Q: The target is a hydrolase from Alphaproteobacteria: MSRPTLIPVADAARAPAPPTPGGTGEEAVDTLARTLWGEARGEPVRGIEAVAAVIVNRVRAAERRGGFWWGGSVVAVCRKPYQFSCWNADDPNRPQLLAVTAADPVFATCLRVARRAVAGLLPDPTGGATHYHALGLHPDWAAGHTPSAEIGRHLFYTTTE

The starting minibinder is: MKALEMMEHYEDGISSFDTKADFVFFMVMVFNNLGFKYNVKKLRQMSKEEWKEILRRIQELVEKGDEKALEELLRKVASQ

A model of the two together, with the target as the first chain:
């Protein structure tokens, strides 16, 4: 169960709704950290940083375009359906994704990376990548394109044009 | 899964595609998630007019909520 940000106290049915997530740095950090855990928890720290960079690069690309299909904020990019499977309702890892806390040392690392990424302080080791796939896979969208980086067990790609 | 259910999450964003690579990545993702077989080389051979028209038709059918017509369009694009 995710950490609540609700105002405690009175009958929740009659209280004002809690602040909408999505605009706060706290929600962006938490959502990104869980995404990193779901996507890259078996990677070295540099691989976790690379996935975080991809998400930030998508946000920046959407900002330059005035929006884009993958979302325009860290939360929106992470939660875009079918982009990061760890958020799918039927993903077998979803319960662990929602329950994991900073007591888990890998998630603590994901939180640290996420804080730096959201703050704009994470160097990008991918050369501006917005796409990646695991080594050993040959997705059709990647065919004929040269990766911009290989980091951990992933290949990263900038534009696919 | 149902084609309409998937595509409703993307309706607002697909009009912003600038390149064929955006189109190909998106359609490959869609076909993989729906379990459709497709020919990526034929997707890459489409003209800009063709893939823009496909996206326009997808948006129209999602707006109408027409699952059958949407699935038929997607299967036609996949199998060409």
């Amino acid at each position: 169960m995710s950490r609540p940000t609700l105002i405690p106290v009175a009958d929740a049915a009659r209280a004002p709704a809690p602040p909408t997530p999505g605009g706060t740095g706290e929600e962006a950090v938490d959502t990104l950290a869980r995404t990193l855990w779901g996507e890259a928890r078996g990677e070295p720290v540099r691989g976790i940083e690379a996935v975080a960079a991809v998400i930030v690069n998508r946000v920046r690309a959407a900002e330059r375009r005035g929006g884009f299909w993958w979302g325009g904020s860290v939360v929106a990019v992470c939660r875009k359906p079918y982009q990061f499977s760890c958020w799918n309702a039927d993903d077998p890892n979803r319960p662990q994704l929602l329950a994991v806390t900073a007591a888990d040392p890998v998630f603590a690392t994901c939180l640290r990376v996420a804080r730096r990424a959201v703050a704009g302080l994470l160097p990008d080791p991918t050369g501006g990548a917005t796409h990646y796939h695991a080594l050993g896979l040959h997705p059709d969208w990647a065919a004929g394109h040269t990766p911009s980086a290989e980091i951990g067990r992933h290949l990263f790609y900038t534009t696919t044009e | 899964m149902k084609a309409l259910e998937m595509m409703e999450h993307y309706e607002d964003g697909i009009s912003s595609f600038d390149t064929k690579a955006d189109f190909v990545f998106f359609m490959v993702m869609v076909f993989n998630n729906l379990g459709f077989k497709y020919n990526v080389k034929k997707l890459r051979q489409m003209s800009k007019e063709e893939w823009k028209e496909i996206l326009r038709r997808i948006q129209e059918l999602v707006e109408k909520g027409d699952e059958k017509a949407l699935e038929e369009l997607l299967r036609k694009v996949a199998s060409q």

A: All structures and outcomes here are computed predictions, and none has been measured in an experiment.

Q: What happens with leucine in place of the binder's Met6?

A: The swap is predicted to be harmless, ranking about level with the start. Either side chain rests against the target's Tyr82 from helix 1, so leucine seems an adequate hydrophobic substitute, although some polar contacts shift elsewhere. The starting design remains the incumbent, the best so far, on which each step builds.

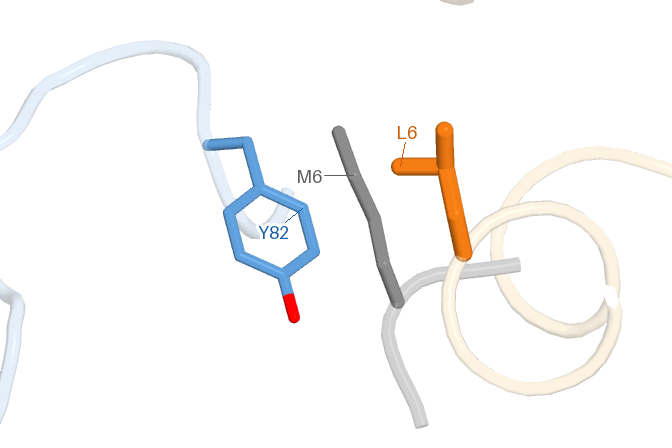
Leucine in place of Met6 beside target Tyr82, with the old side chain gray, the new one orange and the target blue. Only one of the repeated predictions is pictured each time, with dashes for its possible hydrogen bonds; only those that persist from model to model count as bonds in the text.

Q: And lysine in place of the binder's Val40?

A: It ranks worse and is dropped. Val40, in helix 3, sits against the target's Asp140. Lysine might look like a natural partner for that acid, but the variant has no reliable modelled placement. A compact side chain may fit here better than a long, flexible one.

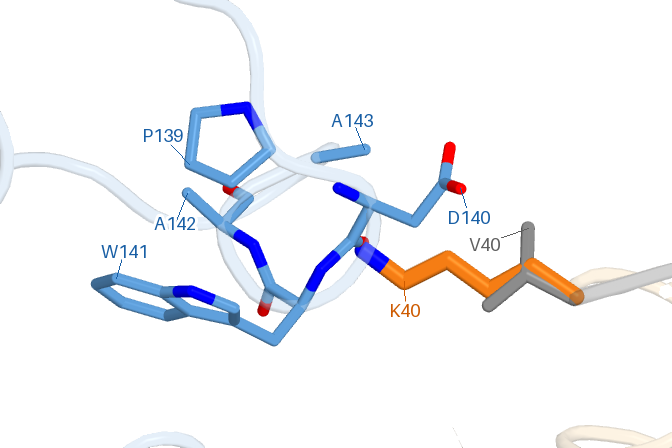
Lysine in place of Val40, overlaid on the earlier pose near target Asp140 and Trp141.

Q: What about serine in place of the binder's Phe25?

A: That gives a poorer predicted binder, so the incumbent stays. From helix 2, the phenylalanine ring touches the target's Trp69, His131 and Trp141. Serine probably leaves much of this aromatic patch uncovered, though the variant's position is too uncertain to show its contacts.

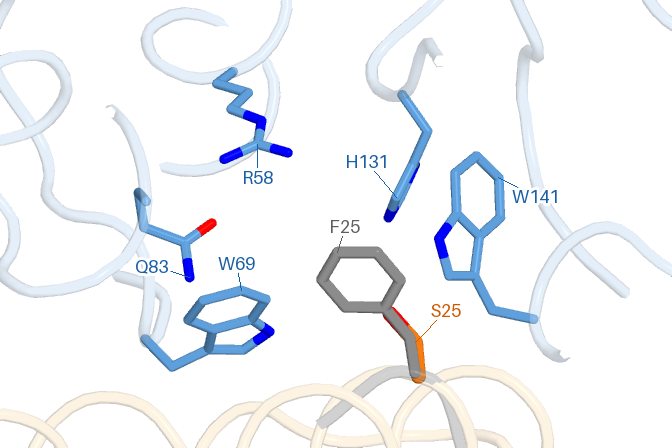
Serine in place of Phe25, overlaid on the earlier pose among target Trp69, His131 and Trp141.

Q: Suppose the binder takes methionine in place of His9, serine in place of Ala21, tyrosine in place of Phe25 and leucine in place of Arg44?

A: The set is predicted to be very damaging and is discarded. In the incumbent, His9 meets the target's Lys80 and Pro81, Ala21 touches its Thr160 and Glu161, and Phe25 covers the aromatic patch. The binder's Arg44 hydrogen-bonds to the target backbone at Asp140, Trp141 and Ala143, which a leucine side chain cannot do. With simultaneous swaps and no dependable structure, the blame cannot be assigned.

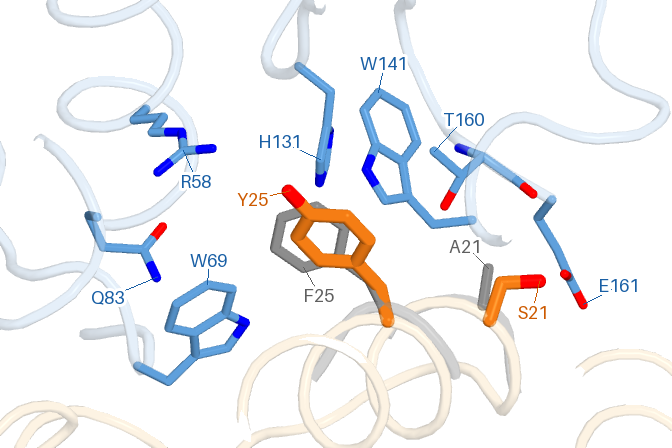
Tyrosine in place of Phe25 and serine in place of Ala21, overlaid on the earlier pose near target Trp69, His131, Trp141 and Glu161.

Q: How does leucine in place of the binder's His9 fare alone?

A: It ranks far worse, and histidine stays. This helix 1 residue leans on the target's Pro81 and hydrogen-bonds through its own backbone to the target's Lys80. Leucine could in principle keep a backbone bond, so histidine's shape or polarity may be what matters, but the modelled complex is too doubtful to tell.

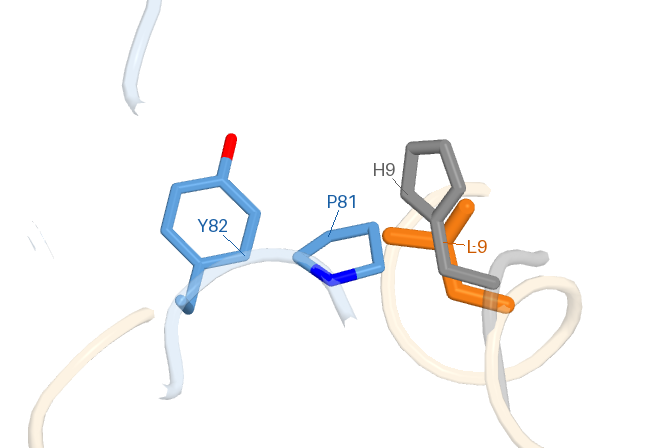
Leucine in place of His9, beside target Pro81 and Tyr82.

Q: What does valine in place of the binder's Gly13 do?

A: It makes a much poorer predicted binder and is not kept. Gly13 lies in a loop and only grazes the target's Trp69, so its contacts don't explain the loss, and the variant cannot be placed with confidence. Perhaps the loop needs a bend or a tight clearance that branched valine cannot manage.

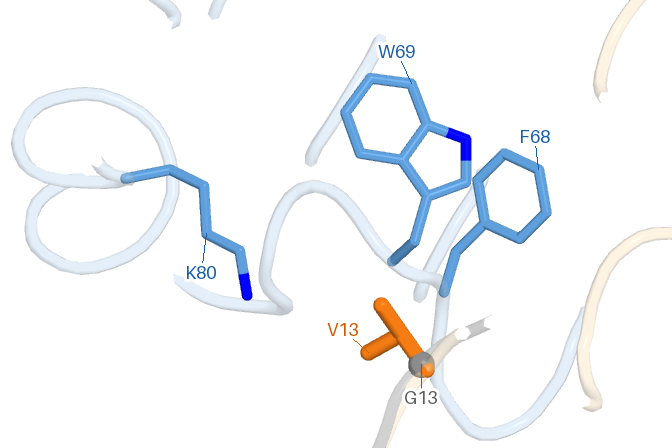
Valine in place of Gly13, overlaid on the earlier pose near target Phe68, Trp69 and Lys80.

Q: And leucine in place of the binder's Ala21?

A: This ranks better and becomes the incumbent. Alanine, in helix 2, touches the target's Thr160 and Glu161, whereas leucine reaches its His131, His145 and Thr159. The binder's Val24 also gains contact with target Trp141. The larger hydrophobic side chain seems to fill spare room, outweighing losses elsewhere, such as the hydrogen bond from binder Tyr10 to target Gln83.

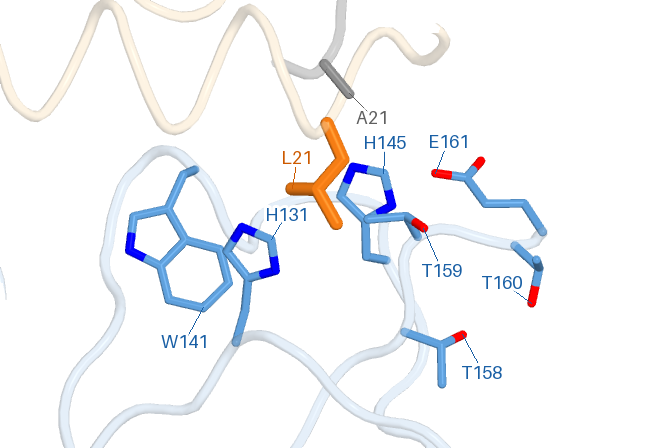
Leucine in place of Ala21, among target His131, His145, Thr159, Thr160 and Glu161.

Q: What if the binder has isoleucine in place of Phe25, glutamate in place of Asn33, arginine in place of Lys42 and aspartate in place of Glu72?

A: Together they are predicted to be very harmful, and none is retained. Phe25 covers the aromatic patch and Asn33 touches the target's Tyr82, while Lys42 in helix 3 and Glu72 in helix 5 make no lasting target contact. Suspicion therefore falls on the two interface swaps, but neither is isolated, and no trustworthy structure emerges.

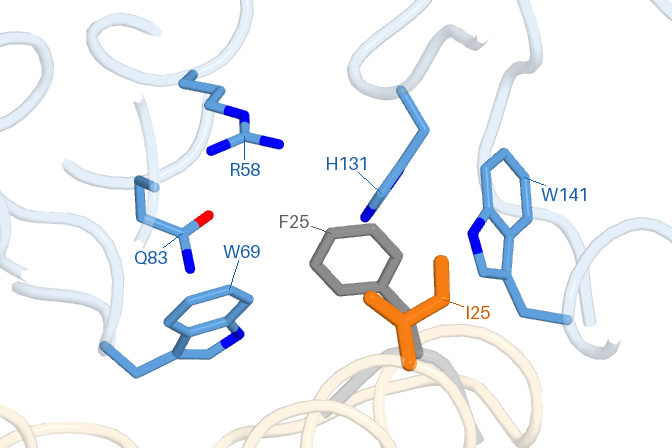
Isoleucine in place of Phe25, among target Trp69, His131 and Trp141.

Q: How about asparagine in place of the binder's Ser16?

A: The swap is predicted to be helpful and is carried forward. Serine, in the loop before helix 2, simply rests on the target's Phe68. Asparagine keeps that contact and hydrogen-bonds to the target backbone at Arg65 and Gly67, while its own backbone bonds to Arg65. Its longer amide side chain plausibly bridges a gap that serine cannot. The binder's Asp22 also regains contact with target Phe68.

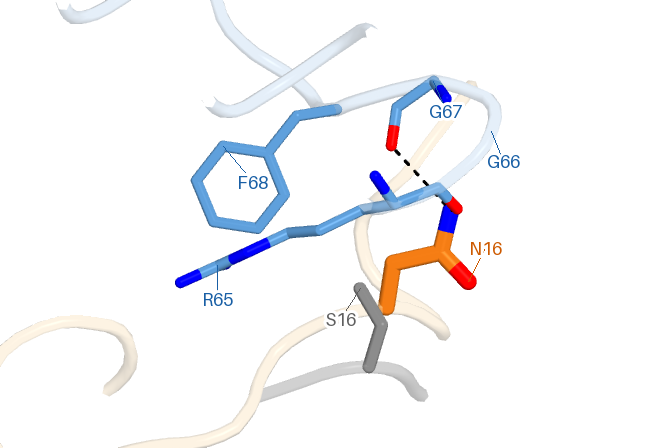
Asparagine in place of Ser16, beside target Arg65, Gly67 and Phe68.

Q: On this incumbent, what comes of serine in place of the binder's Phe25?

A: Again it ranks worse and is set aside. Here serine hydrogen-bonds to the target's His131 and touches its Trp141, which the binder's Leu21 now reaches too. However, the ring's contact with target Trp69 is gone, and the gains apparently fall short of repaying it in this setting.

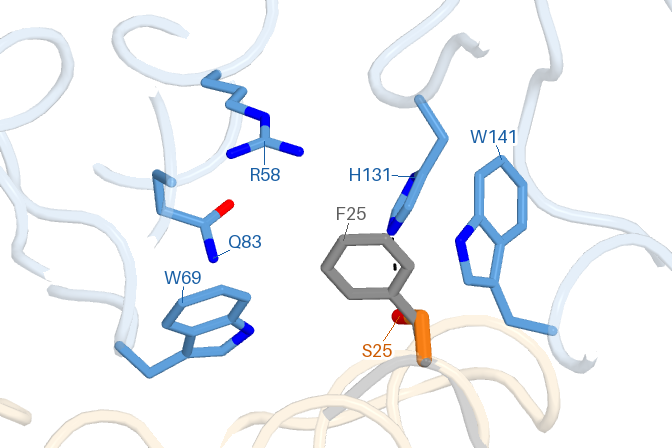
Serine in place of Phe25, with target Trp69, His131 and Trp141.

Q: What about a binder with leucine in place of Met6, phenylalanine in place of Tyr10, serine in place of Phe25 and threonine in place of Val28?

A: It is a better predicted binder, and all four swaps enter the incumbent. Leu6 touches the target's Tyr82, which Met6 by now no longer holds steadily. Phe10 gives up tyrosine's hydrogen bond to the backbone of target Pro81, but keeps the target's Trp69 and Lys80 and adds Tyr82. Ser25 again bonds to target His131, while Thr28 only brushes target Asp140, where valine sits snugly.

Closer hydrophobic contact around Tyr82 may be the gain, but no single swap can take the credit. Notably, a serine that hurts alone can belong to a favorable combination.

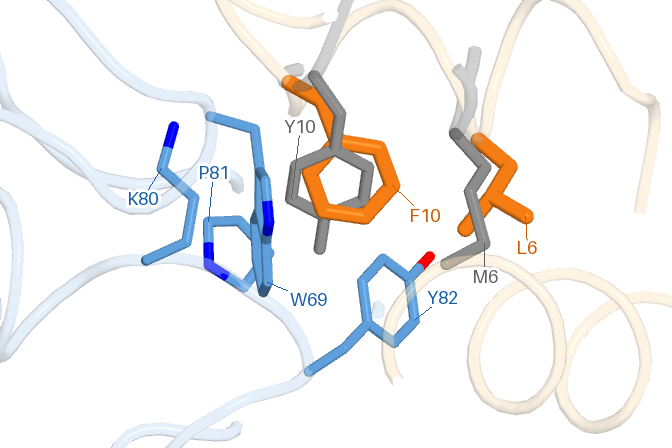
Phenylalanine in place of Tyr10 and leucine in place of Met6, near target Trp69, Lys80, Pro81 and Tyr82.

Q: And a binder with phenylalanine in place of Leu6, proline in place of Asp18, tyrosine in place of Phe26 and glycine in place of Met29?

A: This step ranks far worse, leaving the incumbent unchanged. Phe26 and Met29 both press on the target's Trp69 from helix 2, Leu6 meets its Tyr82, and Asp18 skims its Arg65. Glycine could remove packing and loosen the helix, and proline could distort the loop, but without a credible structure these remain guesses.

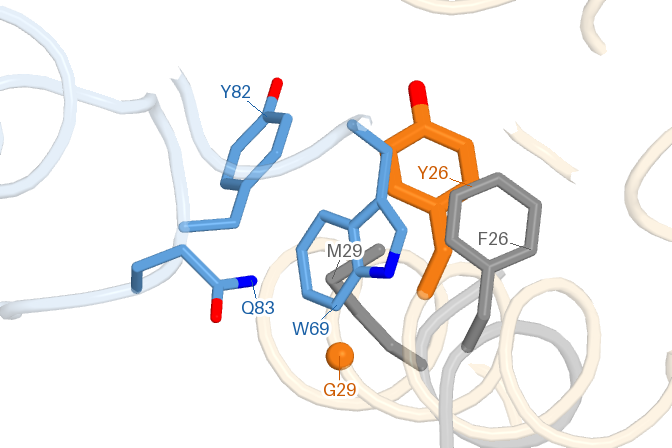
Glycine in place of Met29 and tyrosine in place of Phe26, near target Trp69, Tyr82 and Gln83.

Q: Suppose the binder gets lysine in place of Leu6, phenylalanine in place of His9, phenylalanine in place of Asn16 and threonine in place of Asp22?

A: The result is a far poorer predicted binder and is dropped. Its placement is unresolved, but chemistry suggests several costs. Phenylalanine lacks the amide with which Asn16 bonds to the target backbone, and threonine cannot replace Asp22's salt bridge to target Arg65. The step also puts a charge beside target Tyr82 and removes the histidine next to it.

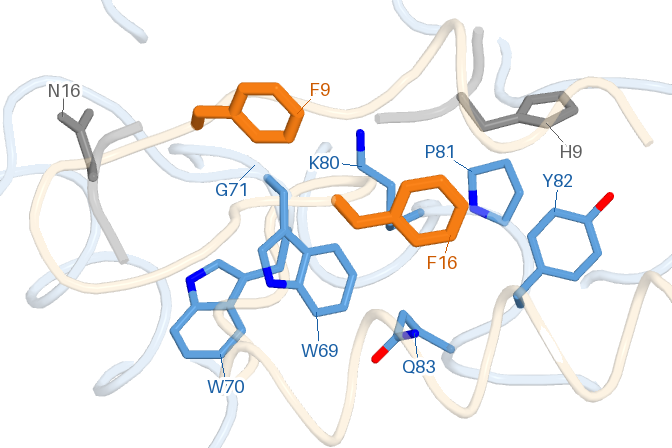
Phenylalanine in place of both Asn16 and His9, overlaid on the earlier pose near target Trp69, Lys80, Pro81 and Tyr82.

Q: What follows from lysine in place of the binder's Leu6, isoleucine in place of Phe17, glycine in place of Leu21 and glutamate in place of Arg44?

A: That combination is predicted to be severely damaging, so the incumbent holds. Leu6 lies against the target's Tyr82, Phe17 against its Phe68 and Trp69, Leu21 against its His131, Trp141 and His145, and Arg44 against its Ala143. Packing probably suffers across the interface, though the variant settles into no convincing arrangement and the individual effects cannot be separated.

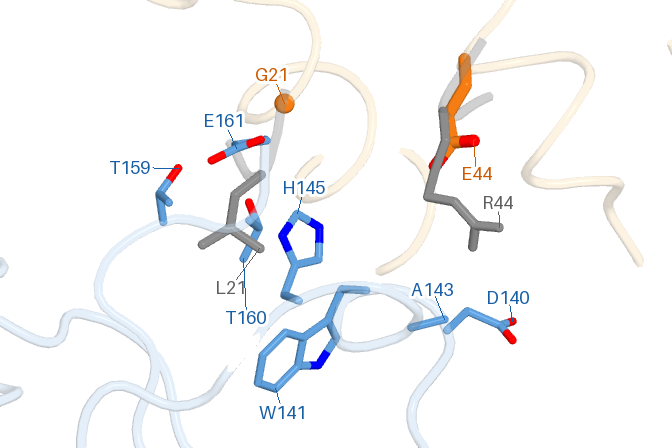
Glycine in place of Leu21 and glutamate in place of Arg44, near target Trp141, Ala143 and His145.

Q: How does asparagine in place of the binder's Asp12 do?

A: It is predicted to be tolerated, with no clear gain, so aspartate stays. In this loop, aspartate only glances off the target's Phe68, while asparagine makes a backbone-to-backbone hydrogen bond with its Trp69. Such a bond needs no particular side chain, and the binder's Asn16 meanwhile loses its packing against target Arg65.

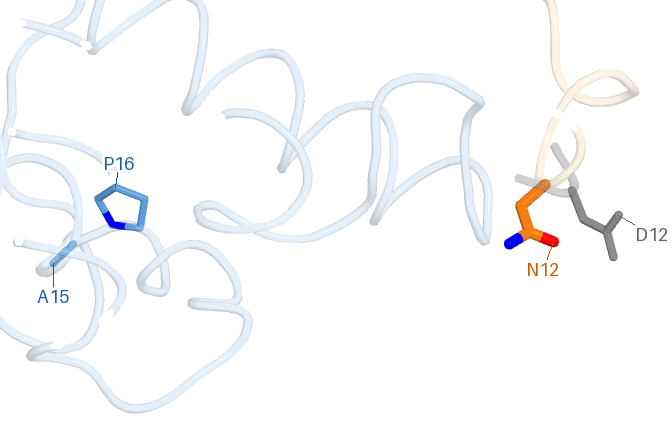
Asparagine in place of Asp12, with target Ala15 and Pro16.

Q: And glutamate in place of the binder's Asp22?

A: This swap is predicted to be advantageous and joins the incumbent. Both acids, from helix 2, form a salt bridge with the target's Arg65 and touch its Phe68. The gains lie nearby: the binder's Asp18 now lies against Arg65 and pairs with its charge, and the backbone of binder Asn16 bonds to it again. The extra length may let the arginine sit where these partners can share it, although binder Met1 loses touch with target Tyr82.

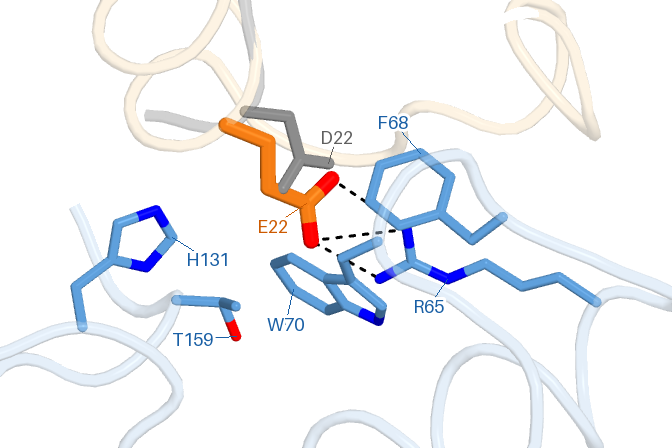
Glutamate in place of Asp22, beside target Arg65 and Phe68.

Q: What about leucine in place of the binder's Asn33?

A: It ranks about the same, and the incumbent keeps asparagine. Either residue meets the target's Tyr82 from helix 2. They are similar in size, which suggests that this contact does not depend on the amide.

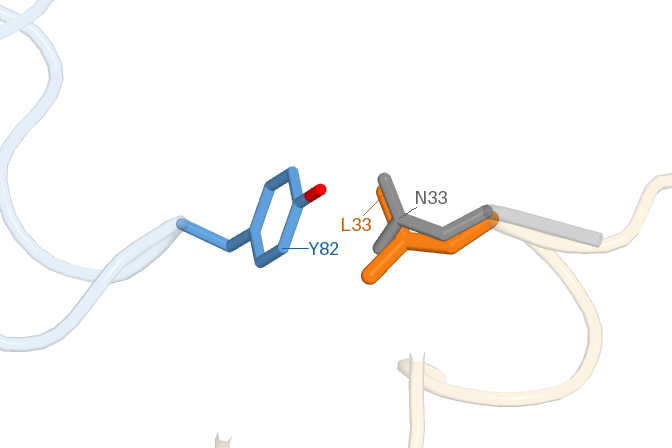
Leucine in place of Asn33, beside target Tyr82.

Q: Where does that leave the design?

A: The best overall is: MKALELMEHFEDGISNFDTKLEFVSFMTMVFNNLGFKYNVKKLRQMSKEEWKEILRRIQELVEKGDEKALEELLRKVASQ

It ranks far better than the start and has a confidently predicted interface. The swaps it carries forward give it Leu6, Phe10, Asn16, Leu21, Glu22, Ser25 and Thr28.

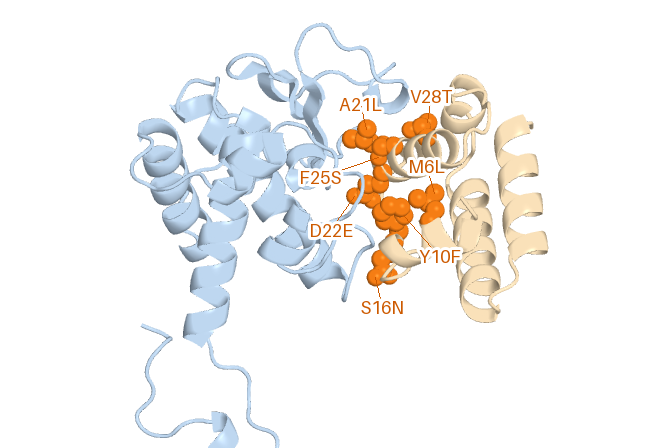
The final complex, with the target pale blue, the binder pale orange and side chains that differ from the start as orange spheres.

Q: What does this target want from a binder?

A: The predictions favor hydrophobic cover for its aromatic residues. The binder's Leu6 and Phe10 serve target Tyr82, and its Phe10, Phe17, Phe26 and Met29 surround target Trp69. Its Leu21 reaches the target's His131, Trp141 and His145, with binder Val24 alongside.

They also favor well-placed polar partners. The target's Arg65 region suits an amide at binder position 16 and acids at 18 and 22, preferably glutamate at 22. The target's Asp140 is met by a hydrogen bond from binder Tyr38 and by the compact Val40.

In the binder, they disfavor leucine in place of His9, valine in place of Gly13 and lysine in place of Val40. Combinations that strip away packing or polar partners also rank far worse. Position 25 depends on its setting: phenylalanine is favored over serine when nothing else changes, and serine is carried forward only together with the swaps at 6, 10 and 28.